# A helical minibinder against a Flavobacterium beta-barrel

The starting design was a 64-residue minibinder with two helices, modelled against an outer membrane beta-barrel protein from Flavobacterium.

Target sequence: MKQLSKKIKLIISCFLFISASAKAQELYFSTGLNLTTYDFKGTDNLPLEFKTKSSSFYEIGYVFKLMDNRLNYSAGLAINGYDSSAGDSANHYDWQTTYMGLNNQLQYVIIPSNRVPFELSAGAQMQLMHIINGEQKINGETFDLTKEKEFSGFWIQPGGIITAKYFISDDWQMSLGYNYSIGMNLSNSTEEKLKFNNQQIRFGIHFNIN

Starting binder: DFFDDDDEGVEKLYKKLQKKIYLFYFYIDDDDDDDEDVLYKMFIALILNHILNILFNFYMYLRR

Folding the sequences together gives this model.
């Protein structure tokens, strides 16, 4: 636990250092779909069949263009829904969760926008997040999740991302992105460790500052 | 002129506030707090810095 906490502090310090620059090149707003499947390692209980559900996200942030526009660093404040379900022959479970987080992405520009108004980039992301709302439904009855150890506390969400941008004008762009990530709880240690897999389809609008 | 000084003043305020956020982060004492309290303080510092950067860059977008 102490060794993991030291690594997280280092990561956060790196993000603060990178974001010390006063002037970014783009502002963006992004939204889209999360397709989430929970992965919950059970005890000796009956097996549960976990199912993918969709939810939404909303993100606002900024982009620094580095290394002669070959490397894009973005940082955003995001609200994500991560919904899933499970069931067996007797019971049906639905989970609805909402997390607030700080999403950091580092992407290499594979196809730069030289002669065409198009850019393709790919790279890694890392989100640090905390639950802000959550509920569990068991056969129609609703229960609050915000204090449950499996869902509460701090989470990290490492993943991969690919982004296509189309430059509408000198002032603004549209983007389409795909992200695959795994959410892992950092704060709470339980015998049943909850993780989730998430696929994200991202639509964005970007405004050039410079 | 008064309006010309507004942009330099805003940038100075931004840097002053950012320095305060970084000082708050740098002086988080993890030996006296439990790991959860340390993570909350770091998360708050990150959020404040992101909000400050978004606001400053939105101002720069409007000014251009």
């Amino acid at each position: 636990m102490k060794q993991l906490s030291k690594k997280i502090k280092l990561i956060i310090s790196c993000f603060l250092f990178i974001s010390a620059s006063a002037k970014a090149q783009e502002l963006y707003f992004s939204t889209g779909l999360n397709l989430t499947t929970y992965d919950f390692k059970g005890t000796d209980n009956l097996p549960l069949e976990f199912k993918t559900k969709s939810s939404s996200f909303y993100e606002i942030g900024y982009v620094f263009k580095l290394m002669d526009n070959r490397l894009n660093y973005s940082a955003g404040l995001a609200i994500n829904g991560y919904d899933s379900s499970a069931g067996d022959s007797a019971n049906h479970y639905d989970w609805q969760t909402t997390y607030m987080g700080l999403n950091n992405q580092l992407q290499y520009v594979i196809i730069p926008s030289n002669r065409v108004p198009f850019e393709l980039s790919a790279g890694a992301q890392m989100q640090l997040m905390h639950i802000i709302n959550g509920e569990q439904k068991i056969n129609g009855e609703t229960f609050d999740l915000t204090k449950e150890k499996e869902f509460s506390g701090f989470w990290i969400q490492p993943g991969g991302i690919i982004t296509a941008k189309y430059f509408i004008s000198d002032d603004w762009q549209m983007s389409l992105g795909y992200n695959y990530s795994i959410g892992m709880n950092l704060s709470n240690s339980t015998e049943e460790k909850l993780k989730f897999n998430n696929q994200q389809i991202r639509f964005g609008i970007h405004f050039n500052i410079n | 002129d008064f309006f010309d000084d507004d942009d330099e003043g805003v940038e100075k305020l931004y840097k002053k506030l950012q320095k305060k956020i970084y000082l708050f982060y740098f002086y988080i004492d993890d030996d006296d707090d439990d790991d959860e309290d340390v993570l909350y303080k770091m998360f708050i510092a990150l959020i404040l810095n992101h909000i400050l950067n978004i606001l400053f860059n939105f101002y720069m977008y409007l000014r251009r």

The binder's first helix lay against the target's N-terminal helix. Its second ran between that helix and the barrel strands, ending near the target's C-terminus. All structures and effects on binding described here came from computation, not experiment. Each mutant was built on and compared with the best design so far, called the template.

## The middle of the binder

The first mutant was E36I+Y40I+M42Y. Binder E36 grazed target F154 and S187, Y40 hydrogen-bonded to target H130 and rested on F154, and M42 lay against target K9 and I12. The predicted effect on binding was unfavorable. No reliable pose emerged, so a lost hydrogen bond or crowding at position 42 remained only possible explanations.

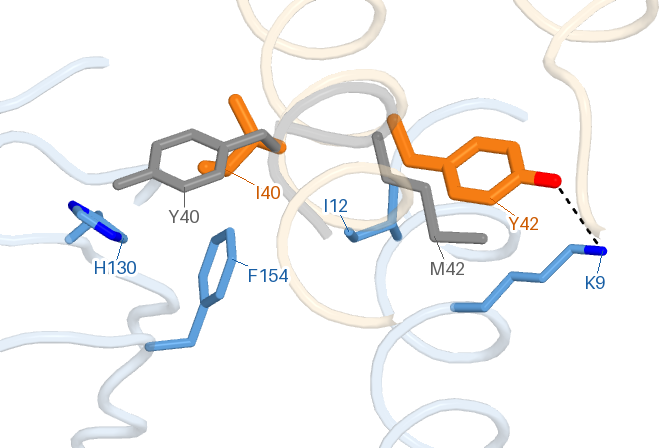
Binder M42Y and Y40I near target K9, I12, H130 and F154, with old side chains gray, new ones orange and target residues blue. Each close-up shows one of several predicted models, with close polar atoms joined by dashes; the text goes by what most predictions agree on, which may be fewer bonds.

Consider Q18W+F43N+L46S. Binder Q18 skimmed target S19 and A20, F43 sat against target L128, M129, H130 and F154, and L46 met target I12, F15, L16 and L102. The combination was predicted to hurt binding severely, and its placement was uncertain. Smaller polar side chains probably suited this greasy patch poorly, although no mutation was isolated.

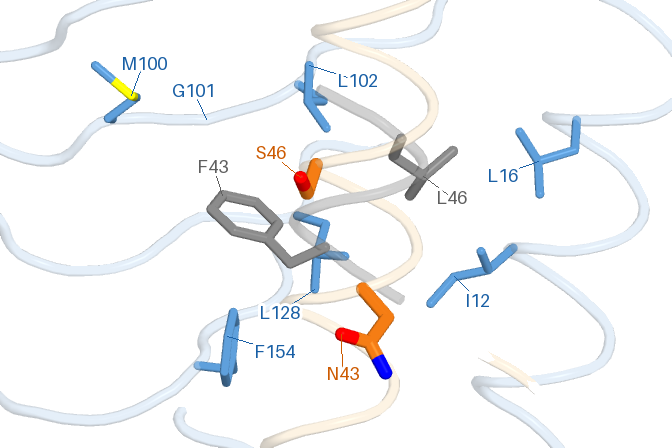
Binder F43N and L46S, laid onto the template's pose, near target I12, L16, L102, L128 and F154.

Y25L replaced a binder tyrosine that covered target I12, S13 and L16 and hydrogen-bonded to S13. This binder was predicted to bind more weakly than the template. It could not be placed with confidence, but leucine lacks both the hydroxyl and the broad ring, and either may have mattered.

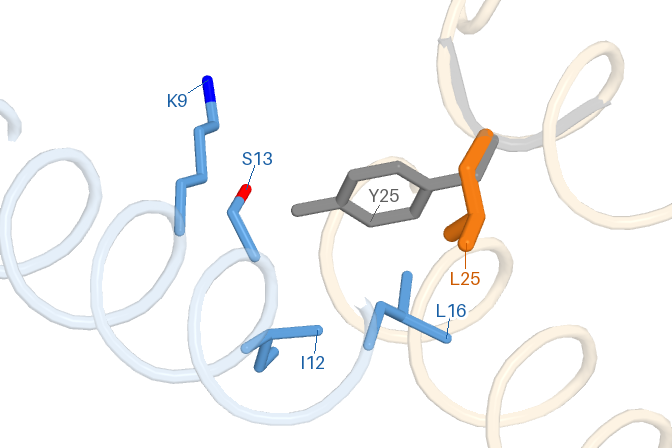
Binder Y25L, laid onto the template's pose, near target K9, I12, S13 and L16.

In F3D+I47V, binder F3 had no stable target contact and I47 only brushed target L102. With these mutations, predicted binding was comparable. D3 made no lasting contact either, while V47 met target L77 and L102, suggesting that a smaller hydrophobic residue sufficed. The starting design remained the template.

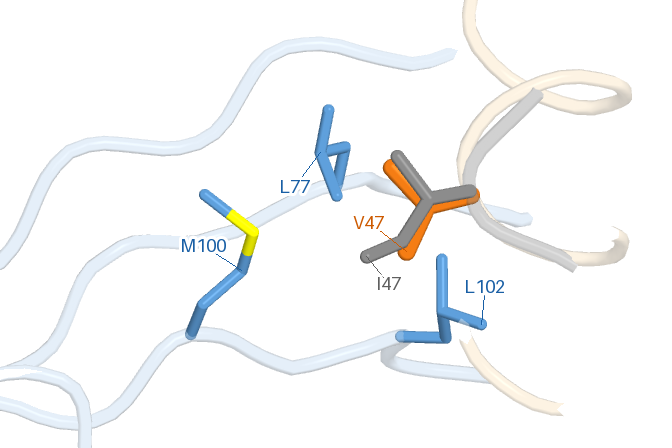
Binder I47V near target L77, M100 and L102.

## The C-terminal half of helix 2 and the tail

Next came D33E+M42Q+N57Y. Binder D33 had no stable contact, M42 lay on target K9 and I12, and N57 hydrogen-bonded to the target's A24 backbone while touching L27 and I209. The computed verdict was favorable, and this mutant became the template.

Binder Y57 kept the backbone bond and rested against target A24, Y62 and I209. E33 stayed uninvolved and Q42 made only light contact. Elsewhere, binder M60 reached target I209 and Y61 bonded to target D171, while binder Y14, Y40 and N53 each lost an interaction. The new ring plausibly filled its site better, but the credit could not be separated.

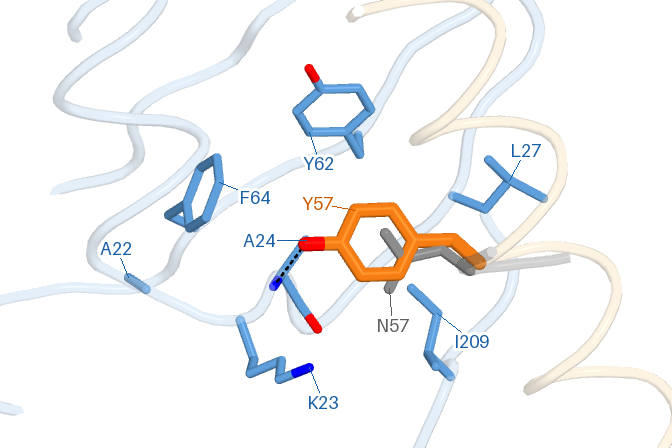
Binder N57Y near target A24, L27, Y62 and I209.

Y57F+F58H altered that binder tyrosine and its neighbor F58, which leaned on target L27. The pair was predicted to hurt binding. F57 retained the packing but had no hydroxyl for the A24 bond, and the more polar H58 scarcely reached L27. Either loss could have been responsible.

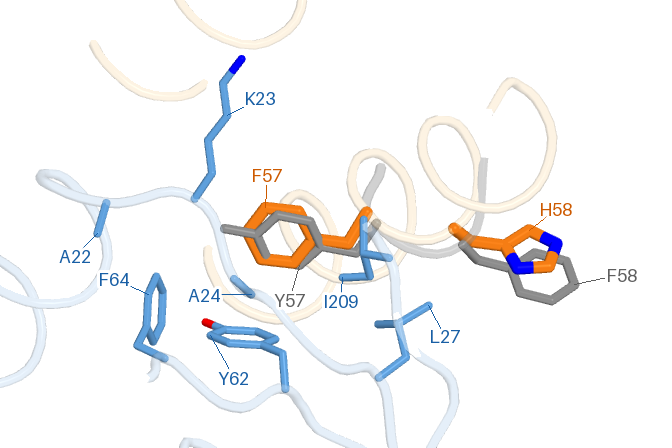
Binder Y57F and F58H near target A24, L27, Y62 and I209.

Y57Q changed only the binder tyrosine bonded to target A24 and nestled against Y62 and I209. This binder was expected to bind far more weakly than the template, and it gave no dependable pose. Tyrosine's combination of ring and hydrogen bond probably mattered, though this did not explain why the original asparagine, also an amide, had allowed a pose.

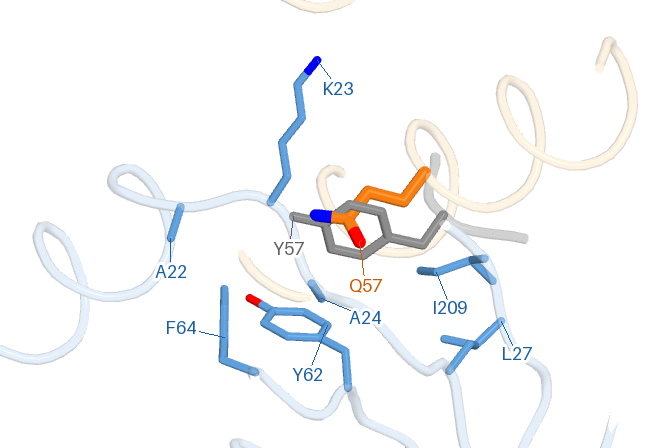
Binder Y57Q near target A24, L27, Y62 and I209.

N53D put a charge on a binder residue that touched and hydrogen-bonded to target Y62. Binding was likely to be comparable, according to the prediction. D53 bonded to both target S19 and Y62, so their hydroxyls apparently accepted either small polar partner. The template was kept.

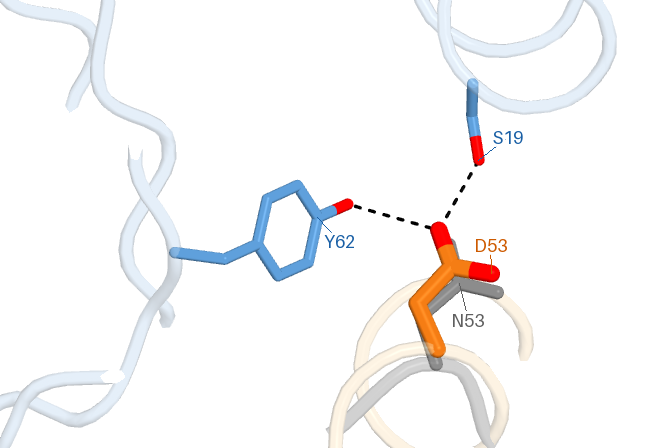
Binder N53D near target S19 and Y62.

R64H replaced the binder's terminal arginine, which formed a salt bridge with target D171 and a hydrogen bond to the N208 backbone. The predicted effect was neutral, leaving the template unchanged. H64 instead touched target N210 and bonded to its backbone, perhaps offsetting the lost bridge.

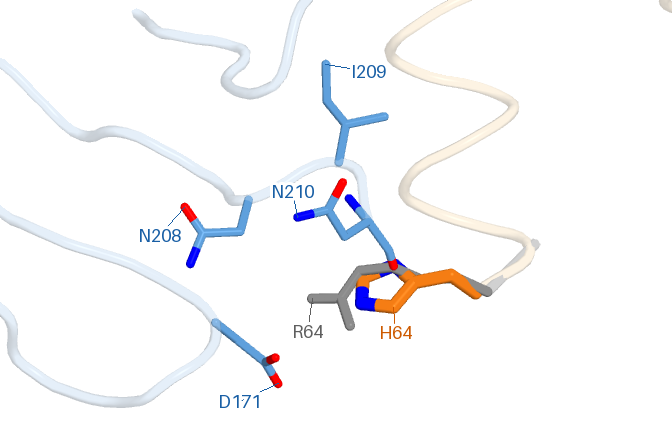
Binder R64H near target D171, N208, I209 and N210.

Now take Y61H+R64E. Binder Y61 hydrogen-bonded to target D171 and lay against F207, while R64 paired with the same aspartate. These mutations were predicted to hurt binding greatly. H61 kept the F207 contact and bonded to the target's N208 backbone, but E64 found no stable partner. Both links to D171 were gone, and charge repulsion may have added to the cost.

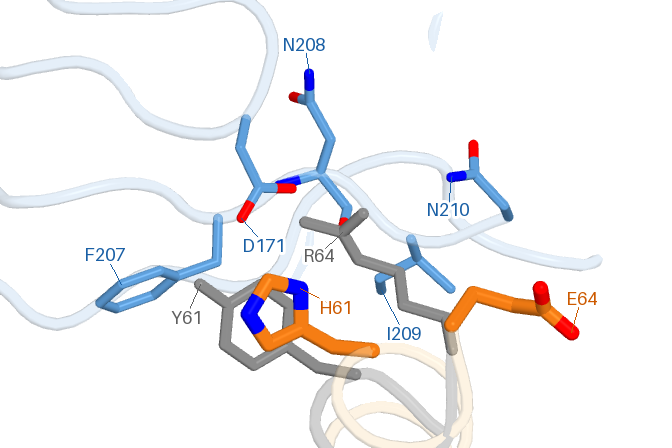
Binder Y61H and R64E near target D171, F207 and N208.

## The core and ends of the contact surface

L46M changed the binder leucine seated among target I12, F15, L16 and L102. This binder was predicted to bind more strongly, and it became the template. M46 touched the same residues, so its partners alone did not explain the gain. Nearby, binder F43 picked up target M100 and G101, while Y40, I47 and H50 each lost a contact. Flexible, unbranched methionine may have let the core settle more snugly.

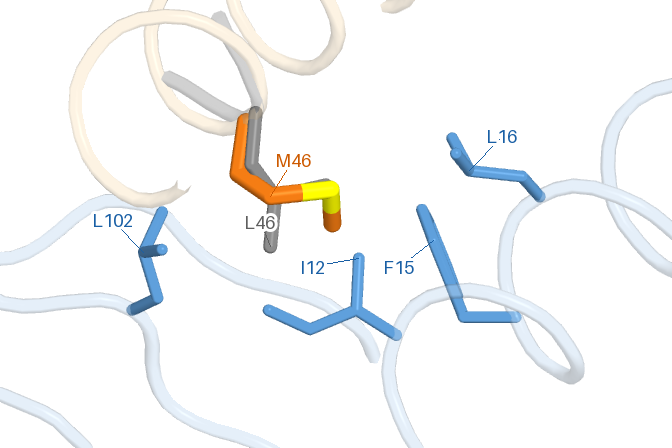
Binder L46M near target I12, F15, L16 and L102.

In D35E+R64K, binder D35 rested on target K2, and R64 engaged target D171, N208 and I209. With both mutations, modelled binding was better, so both were carried forward. The longer E35 reached target M1 as well as K2. K64 preserved the salt bridge and backbone bond, and binder H50 gained a hydrogen bond to target Y62. Extra reach with charges conserved may have helped, but neither mutation was tested alone.

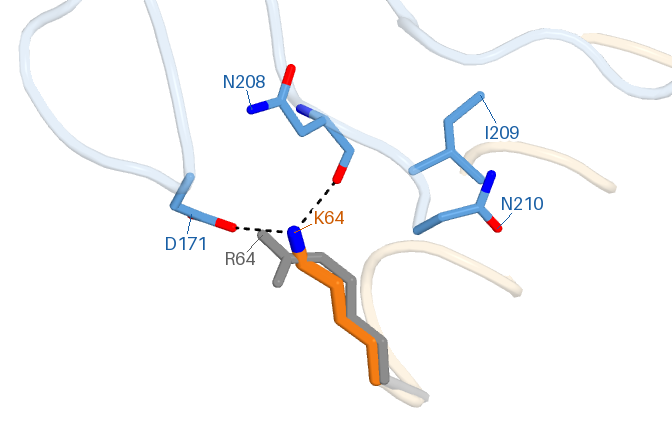
Binder R64K near target D171, N208, I209 and N210.

D7V+L39I paired binder D7, which had no stable contact, with L39, which sat on target I8 and F154. The prediction was neutral, and neither mutation was retained. V7 remained uninvolved, while I39 added target L4 and S5 to the existing partners. Either hydrophobic isomer seemed adequate.

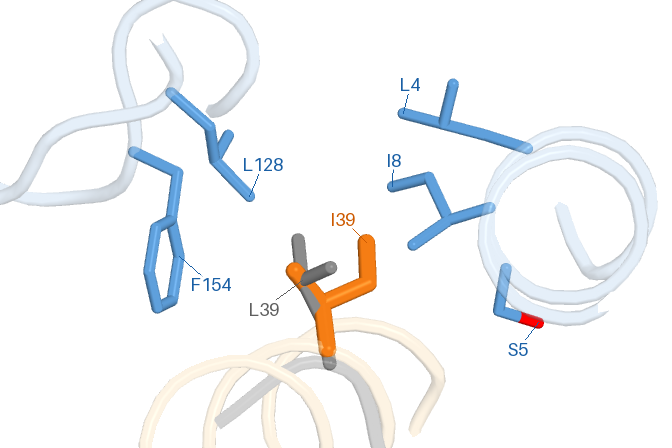
Binder L39I near target L4, S5, I8 and F154.

## Along the edges of helix 2

Consider I47V+N49F+F58I. Binder I47 touched target L77, N49 touched target L16, and F58 touched target L27. The set was predicted to hurt binding. All kept those partners and F49 added target S19, but binder Y22 and Y25 lost hydrogen bonds to target L16 and S13. A disturbed first helix or poorer coverage of L27 could have been the cause.

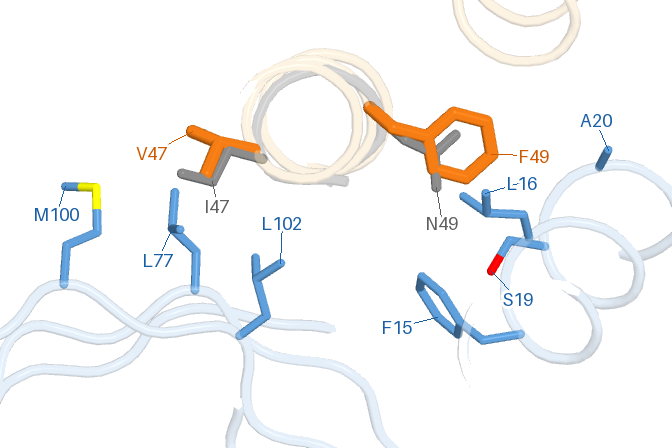
Binder N49F and I47V near target L16, S19, L77 and L102.

Y61I removed the binder ring that lay against target F207 and bonded to D171. This binder was expected to bind about as strongly as the template, which was kept. I61 met target L27, F207 and I209, so hydrophobic packing apparently compensated for the missing hydrogen bond.

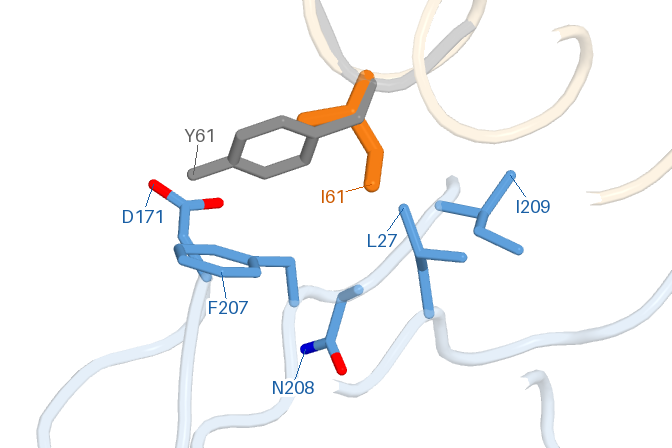
Binder Y61I near target L27, D171, F207 and I209.

In Q42M+I47V+N49Y, binder Q42 lightly touched target S5, I8, K9 and I12, I47 met target L77, and N49 met target L16. Predicted binding was comparable, and the template stayed. M42 packed more fully, V47 kept L77, and Y49 spread over target F15, L16 and S19, bonding to the serine. Binder H50 and N53 each lost a hydrogen bond, perhaps cancelling those gains. A ring at position 49 thus seemed tolerable in this combination.

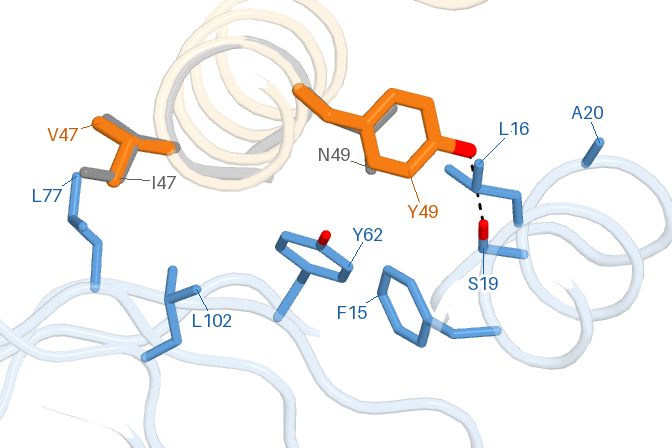
Binder N49Y and I47V near target F15, L16, S19 and L77.

## The interface as a whole

The best design carried D33E+D35E+M42Q+L46M+N57Y+R64K. It had a confidently modelled interface and was predicted to bind far better than the start.

Final binder: DFFDDDDEGVEKLYKKLQKKIYLFYFYIDDDDEDEEDVLYKQFIAMILNHILNILFYFYMYLRK

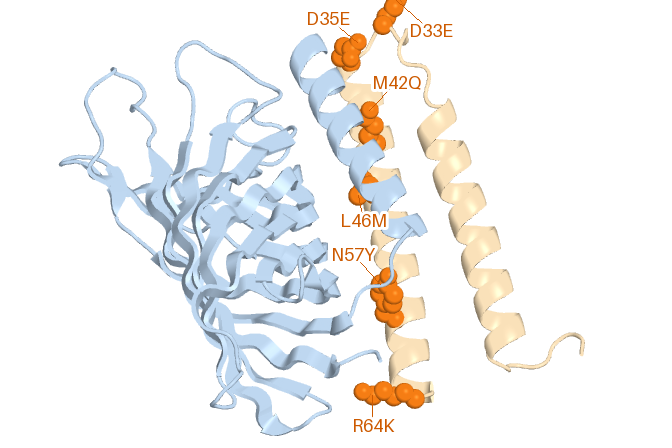
The final complex, with the target pale blue, the binder pale orange and side chains that differ from the start as orange spheres.

The predictions favored a hydrophobic core between the target's helix and barrel, with binder F43 against target L128 and F154, and methionine at 46 against target I12, F15, L16 and L102. Aliphatic side chains suited binder positions 39 and 47. The best design also had tyrosines at 25 and 57, combining packing with hydrogen bonds to target S13 and A24, and phenylalanine at 58 against target L27.

At the edges, the predictions accepted asparagine or aspartate at binder position 53 and tyrosine or isoleucine at 61. They favored the pairing of E35 near target K2 with K64 near target D171. They argued against replacing Y25 with leucine or Y57 with glutamine and, less certainly because the mutations came in groups, against small polar residues in the core, replacing F58, or an acidic tail beside target D171.